# Designing a minibinder for a Serinibacter salmoneus helix-turn-helix protein

The target is a helix-turn-helix protein from Serinibacter salmoneus.

Target sequence: MSVDMDRMTGAELRARRHRLGVQGPWMADRLGVRQDTYRRWESGRDPIPVRVRDEVAAVEDITDQWVETVREWIEDTGQSAPWDPLPHAQPDMVAQPQWWLQVVLRAIED

Starting binder: SEEDIEMIIEKTERVIGNTEKIRAILEEARRNGGPPTEEQVSDIGLNLFQIEILLNRIRRLAERL

All structures and binding changes here are computed predictions, not laboratory observations.

## Mutant 1

How does predicted binding shift, if at all, with R14E, L46I and F49L?

It shifts downward, and the mutant cannot be placed reliably. In the starting binder, Arg14 forms salt bridges with the target's Glu68 and Glu72, while Leu46 and Phe49 rest against its Trp66 and His88. Glutamate may be repelled by that acidic pair, though no mutation is tested alone.

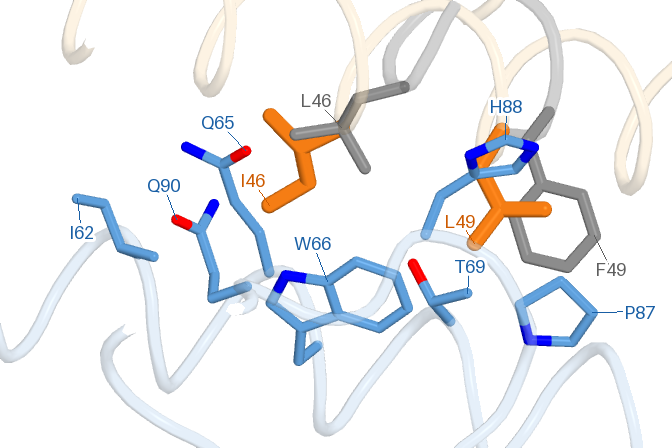
F49L and L46I near the target's Trp66, Pro87 and His88, with old side chains gray, new ones orange and target residues blue. Each close-up shows one of several predicted models, with close polar atoms joined by dashes; the description keeps to bonds found in a majority of the models.

## Mutant 2

Is K11R, G45N, I53Y, R57N predicted to improve on the running best?

No, it is a step backward, with an uncertain bound position. R57N removes a charge that pairs with the target's Glu72, and I53Y may crowd its Glu72 and Trp73.

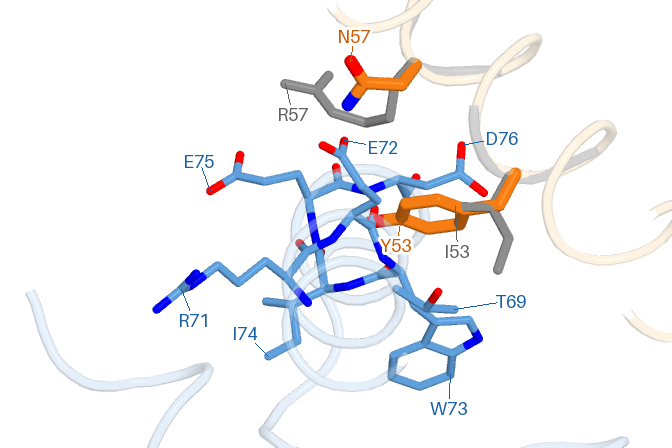
I53Y and R57N, overlaid on the earlier design's pose, near the target's Glu72, Trp73 and Asp76.

## Mutant 3

Would ordering P35R, S42A, G45L be expected to give me a better binder?

No, an equivalent one. The binder's Leu45 leans on the target's His88, which glycine only grazed, but brings no evident gain. Positions 35 and 42 make no lasting contact.

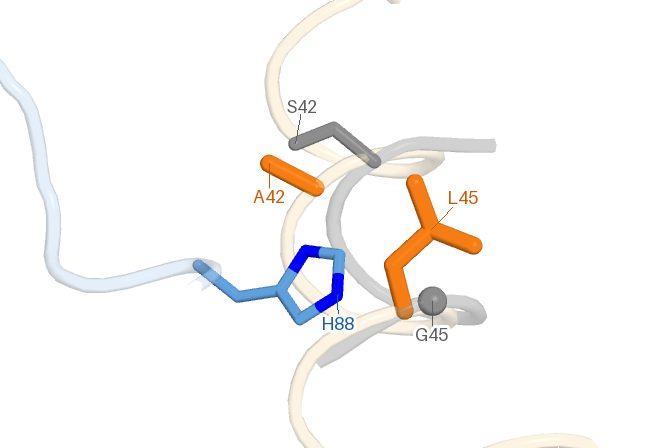
G45L and S42A beside the target's His88.

## Mutant 4

Going by the predictions, should R14N, L46I, N56H be avoided?

Not necessarily; it is neutral. The binder's Ile46 keeps the contacts with the target's Trp66 and His88, and His56 keeps the hydrogen bond to its Asp76. Asn14 gives up both salt bridges, suggesting they are dispensable in this design.

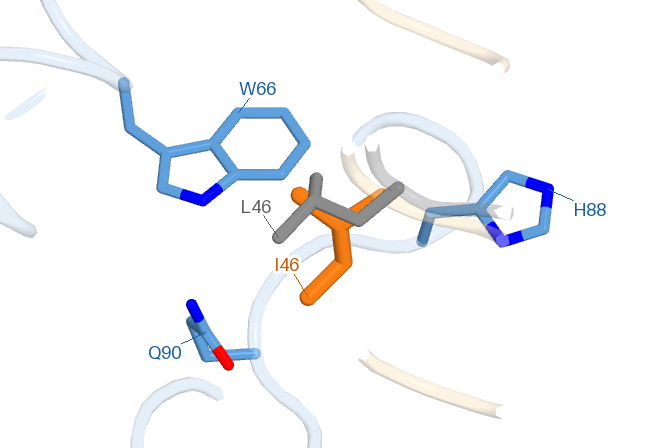
L46I beside the target's Trp66, His88 and Gln90.

## Mutant 5

Does R14Y, L54Y, R57M weaken or strengthen the modelled association?

It weakens it, leaving no dependable bound structure. Two binder arginines that pair with the target's Glu72 disappear together, plausibly leaving that acidic patch short of partners.

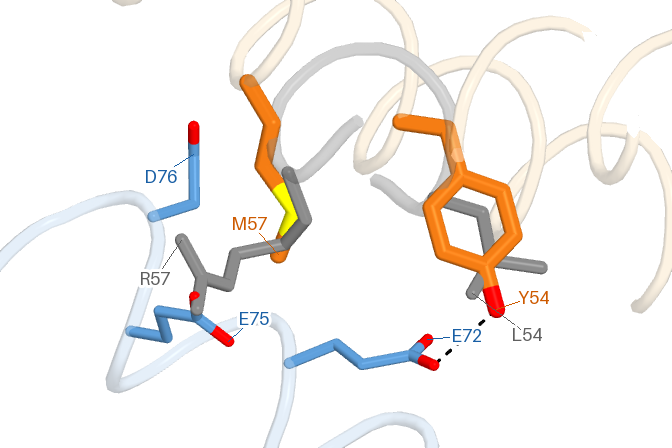
R57M and L54Y near the target's Glu72, Glu75 and Asp76.

## Mutant 6

Does D43N, L46M, L54R sacrifice predicted binding strength?

No, strength improves, and this becomes the running best. On the binder's second helix, Arg54 keeps leucine's contact with the target's Glu72 and adds salt bridges to Glu68 and Glu72, though the binder's Arg14 lets go of Glu72. Asn43 gains a hydrogen bond to the target's Gln90, Met46 holds Trp66 but releases His88, and Phe49 reaches Trp73. The new polar bonds may explain the gain.

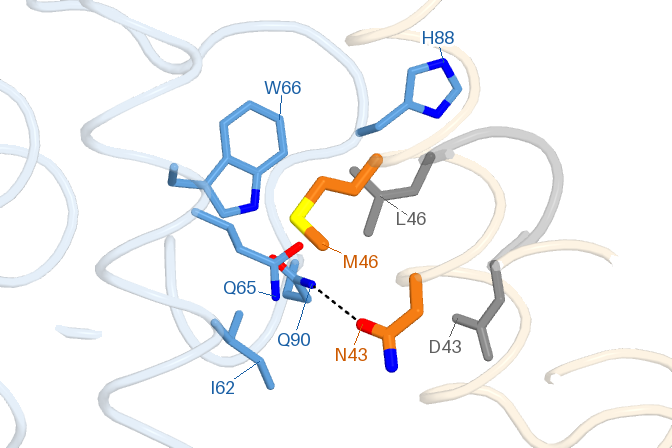
L46M and D43N near the target's Trp66, His88 and Gln90.

## Mutant 7

Which way does computed binding move with P36F, N43E, M46F and R54L?

Downward. The binder's Glu43 loses the hydrogen bond to the target's Gln90, and Leu54 cannot form arginine's salt bridges. Phe46 adds contact with the target's Gln65, apparently too little to compensate.

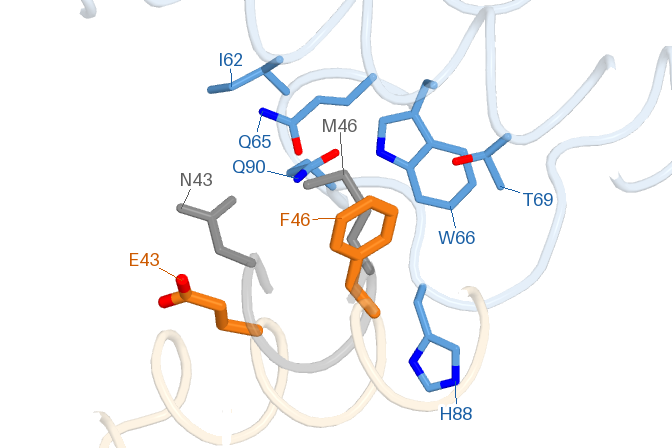
M46F and N43E near the target's Gln65, Trp66 and Gln90.

## Mutant 8

Is N43S, M46L, F49W, I53R a predicted improvement on the running best?

No, it is a large step backward, with no trustworthy placement. The binder's Phe49 nestles among the target's Trp66, Trp73 and Leu86, with Ile53 also against Trp73. A larger ring and a charged neighbor may fit this hydrophobic patch poorly.

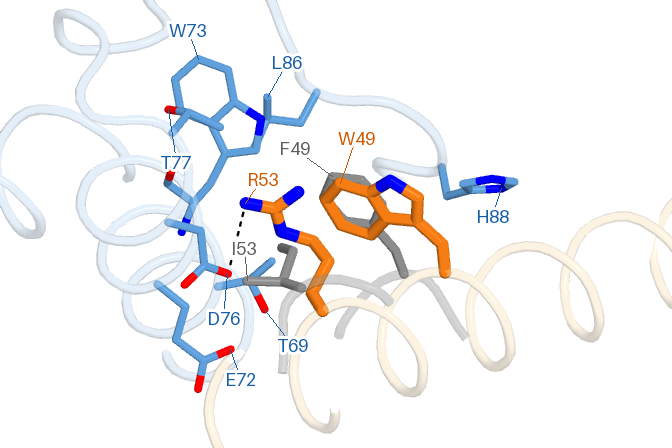
F49W and I53R near the target's Trp73, Asp76 and Leu86.

## Mutant 9

Should I expect a better binder from R14K, S42A, N47F and N56R?

Yes, and it becomes the running best. The binder's Lys14 pairs with both the target's Glu68 and Glu72, where arginine reached only Glu68, and Arg56 turns a faint contact with Asp76 into a salt bridge. Phe47 brushes the target's Gln65, and the unchanged Gln50 gains a hydrogen bond to it. Better charge matching probably contributes.

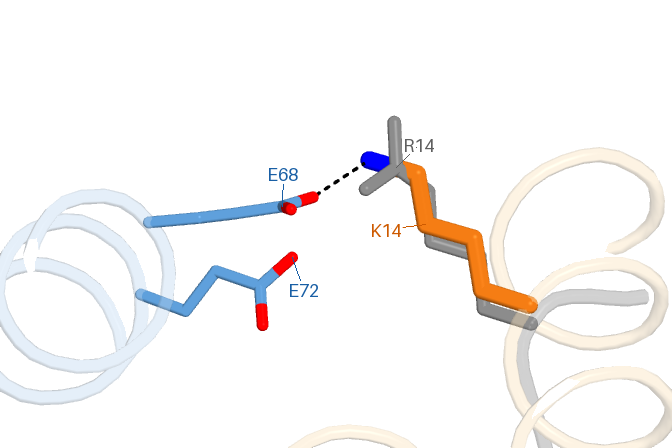
R14K facing the target's Glu68 and Glu72.

## Mutant 10

Do the predictions advise against K14R, E39Q, R54L, A62L?

Yes, computed binding drops sharply. The binder's Leu54 forfeits both salt bridges, Arg14 keeps only the one to the target's Glu72, and Gln39 loses glutamate's pairing with the target's Arg30. The binder's Gln50 also loses its bond to Gln65. These losses likely add up.

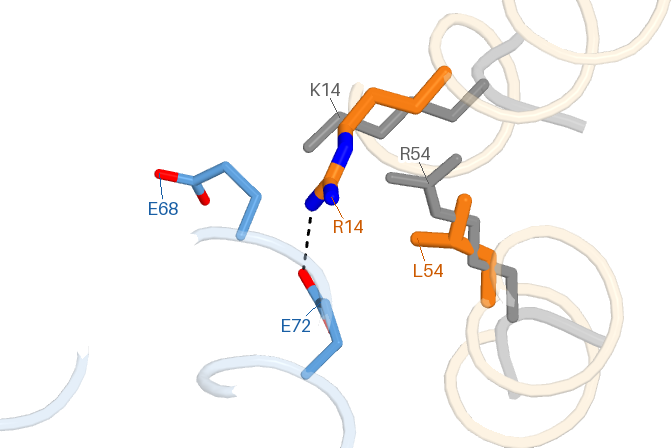
K14R and R54L near the target's Glu68 and Glu72.

## Mutant 11

Does K11Y, K21R, R57K loosen or tighten the predicted association?

It tightens it, making this the running best. Arg21, on the binder's first helix, gains a salt bridge to the target's Asp61, while Met46 and Phe47 settle against its Ile62 and Gln65. Lys57 preserves the pairing with the target's Glu75. The gains seem to outweigh Tyr11 losing lysine's bridge to Glu72.

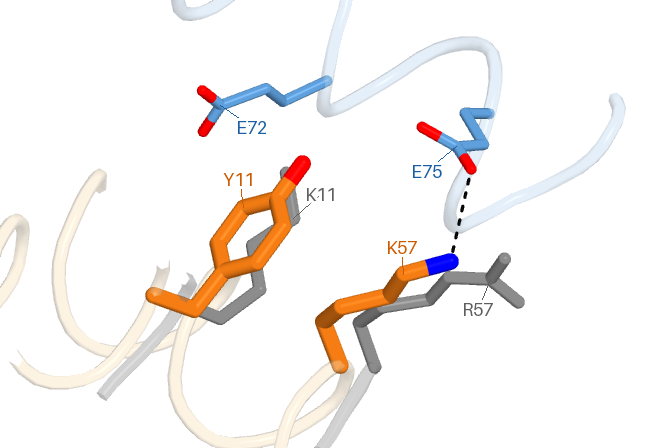
R57K and K11Y near the target's Glu72 and Glu75.

## Mutant 12

Does R23I, N32D, P36A cost any modelled binding strength?

No, strength is preserved, and the running best stays. None of these binder positions engages the target consistently, before or after.

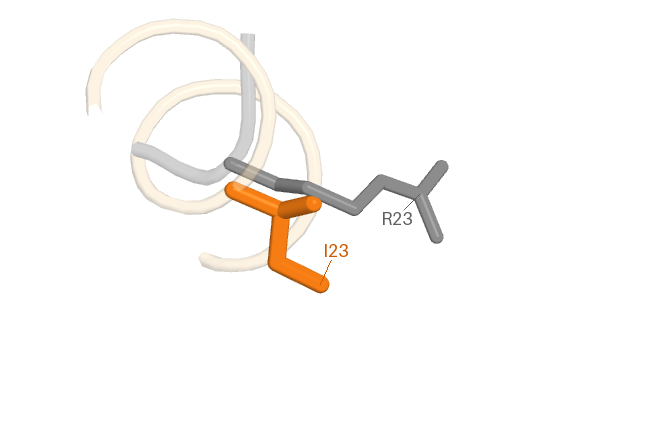
R23I, with no target residue near enough to draw.

## Mutant 13

What happens to predicted binding with M7E and N18S?

It shifts upward, so both mutations carry forward. The contacts explain little: the binder's Ser18 stays clear of the target, and Glu7 sits near the like-charged target Glu75. The binder's Lys14 does regain a salt bridge to Glu72, perhaps an indirect effect.

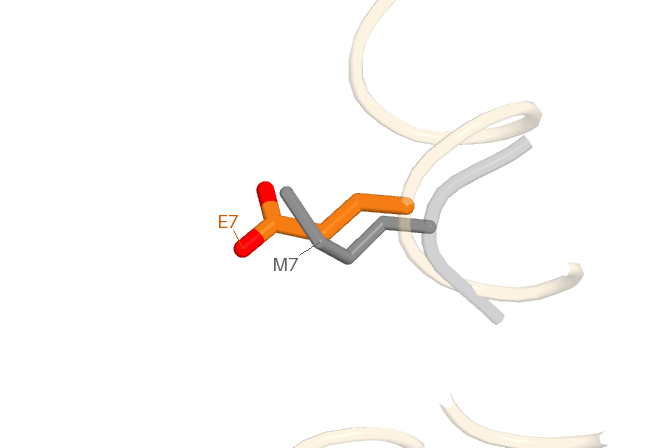
M7E, with no target residue within drawing range.

## Mutant 14

Is Y11N, E39Q, N43M, Q50T expected to beat the running best?

No, it falls far behind. The binder's Gln50 hydrogen-bonds to the target's Thr69 and to both the backbone and side chain of Gln65; the shorter threonine reaches only Thr69. Gln39 loses the bridge to the target's Arg30, and Met43 the bond to its Gln90. The combined loss of polar anchors is the likely cause.

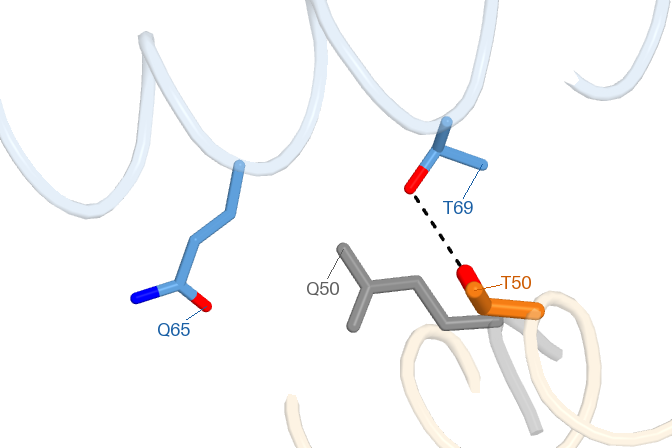
Q50T beside the target's Gln65 and Thr69.

## Mutant 15

Would ordering K14G, A42G, F49M, R54M get me a better predicted binder?

No, a much worse one. The binder's Gly14 and Met54 abandon their salt bridges to the target's Glu68 and Glu72. Met49 retains the target's Thr69 and Leu86 but loses Trp66, Trp73 and His88, suggesting that a flexible chain replaces the aromatic ring poorly.

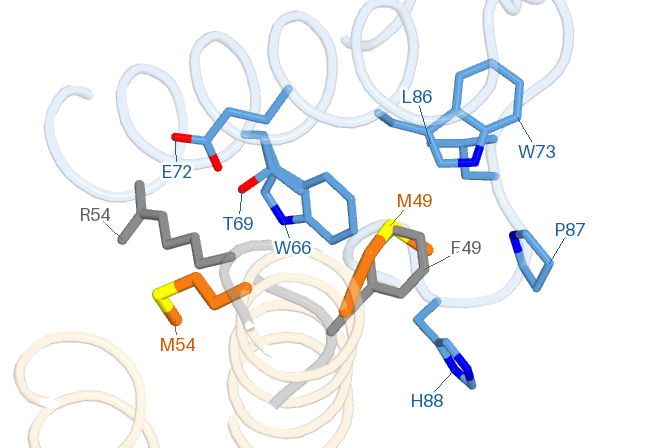
F49M and R54M near the target's Trp66, Glu72 and Trp73.

## Mutant 16

On the computed evidence, should Y11Q, Q50T, K57H be avoided?

Yes, binding drops. The binder's Gln11 and His57 both hydrogen-bond to the target's Glu72, but salt bridges from position 57 to Glu75 and from Lys14 to Glu72 disappear. Thr50 again misses the target's Gln65, a plausible shared weakness with mutant 14.

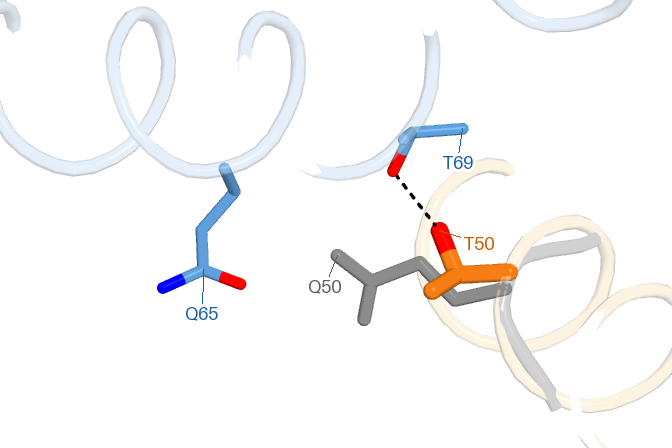
Q50T near the target's Gln65 and Thr69.

## Mutant 17

Does E39F, F47D, Q50R weaken or strengthen the predicted association?

It weakens it greatly. The binder's Arg50 bonds to the target's Gln65 and Thr69 and adds a bridge to Glu68, but loses the backbone hydrogen bond. Phe39 touches the target's Arg30 without pairing charges. Asp47 surrenders the ring's contact with the target's Ile62 and brings negative charge to an acidic face, which may be costly.

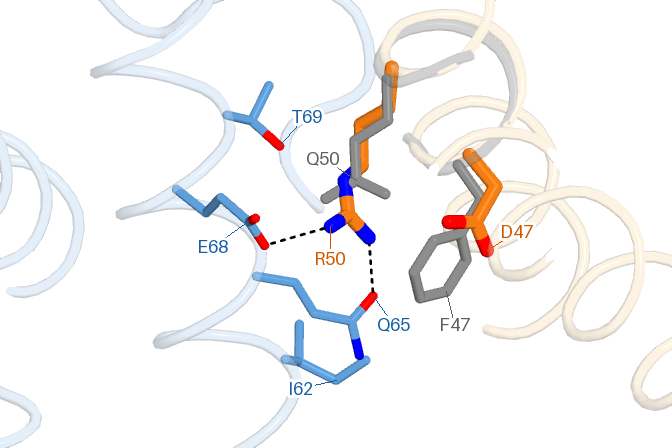
Q50R and F47D near the target's Ile62, Gln65, Glu68 and Thr69.

## Mutant 18

Does E39W, F47A, R60E sacrifice computed binding strength?

No, strength is preserved, and the running best stays. The binder's Trp39 trades a salt bridge for broad contact with the target's Arg30, Gln90 and Met93. That may offset Ala47 losing its contacts and Glu60 facing the target's Asp76 with a like charge.

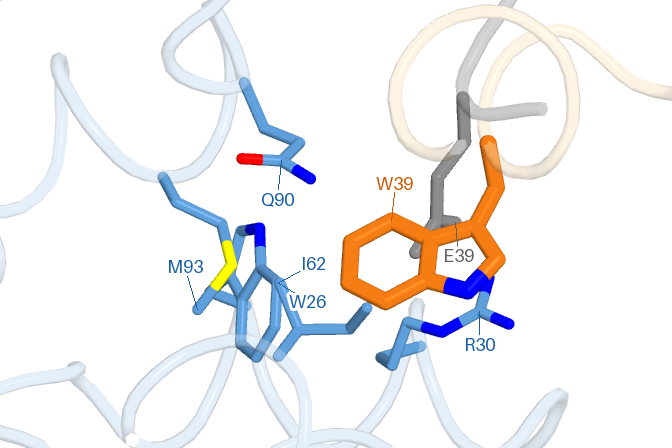
E39W among the target's Trp26, Arg30, Gln90 and Met93.

## Which design comes out best, and what does this target want?

Mutant 13, which also carries the mutations of mutants 6, 9 and 11, is predicted to bind far better than the start, with a confidently modelled interface.

Final binder: SEEDIEEIIEYTEKVIGSTERIRAILEEARRNGGPPTEEQVANIGMFLFQIEIRLRKIRRLAERL

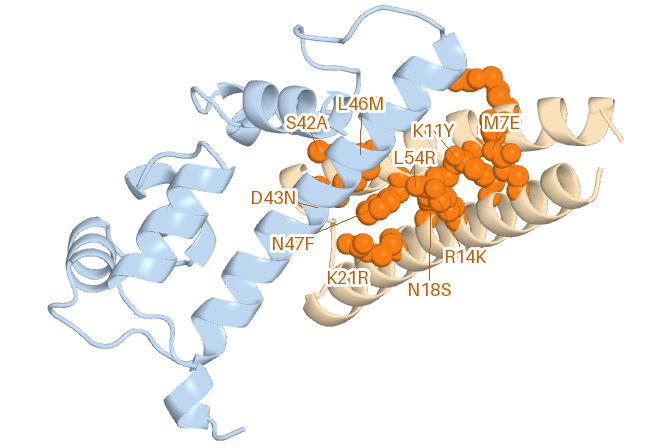
The final complex, with the target pale blue, the binder pale orange and side chains changed from the start as orange spheres.

The predictions favor positive binder residues along the target's acidic helix: Arg21 for Asp61, Lys14 and Arg54 for Glu68 and Glu72, Lys57 for Glu75, and Arg56 for Asp76. They favor a hydrophobic center, with the binder's Met46, Phe49 and Ile53 covering the target's Ile62, Trp66 and Trp73. The binder's Gln50 and Asn43 supply hydrogen bonds to the target's Gln65, Thr69 and Gln90, and its Glu39 pairs with Arg30. Binder positions 39, 47 and 60 show some latitude, at least when changed together.

Every mutant that removes the binder's Arg54 or replaces its Phe49, Gln50 or Ile53 is predicted to bind worse, so those changes are best avoided. Mutations always come in groups here, which makes each residue's role an inference.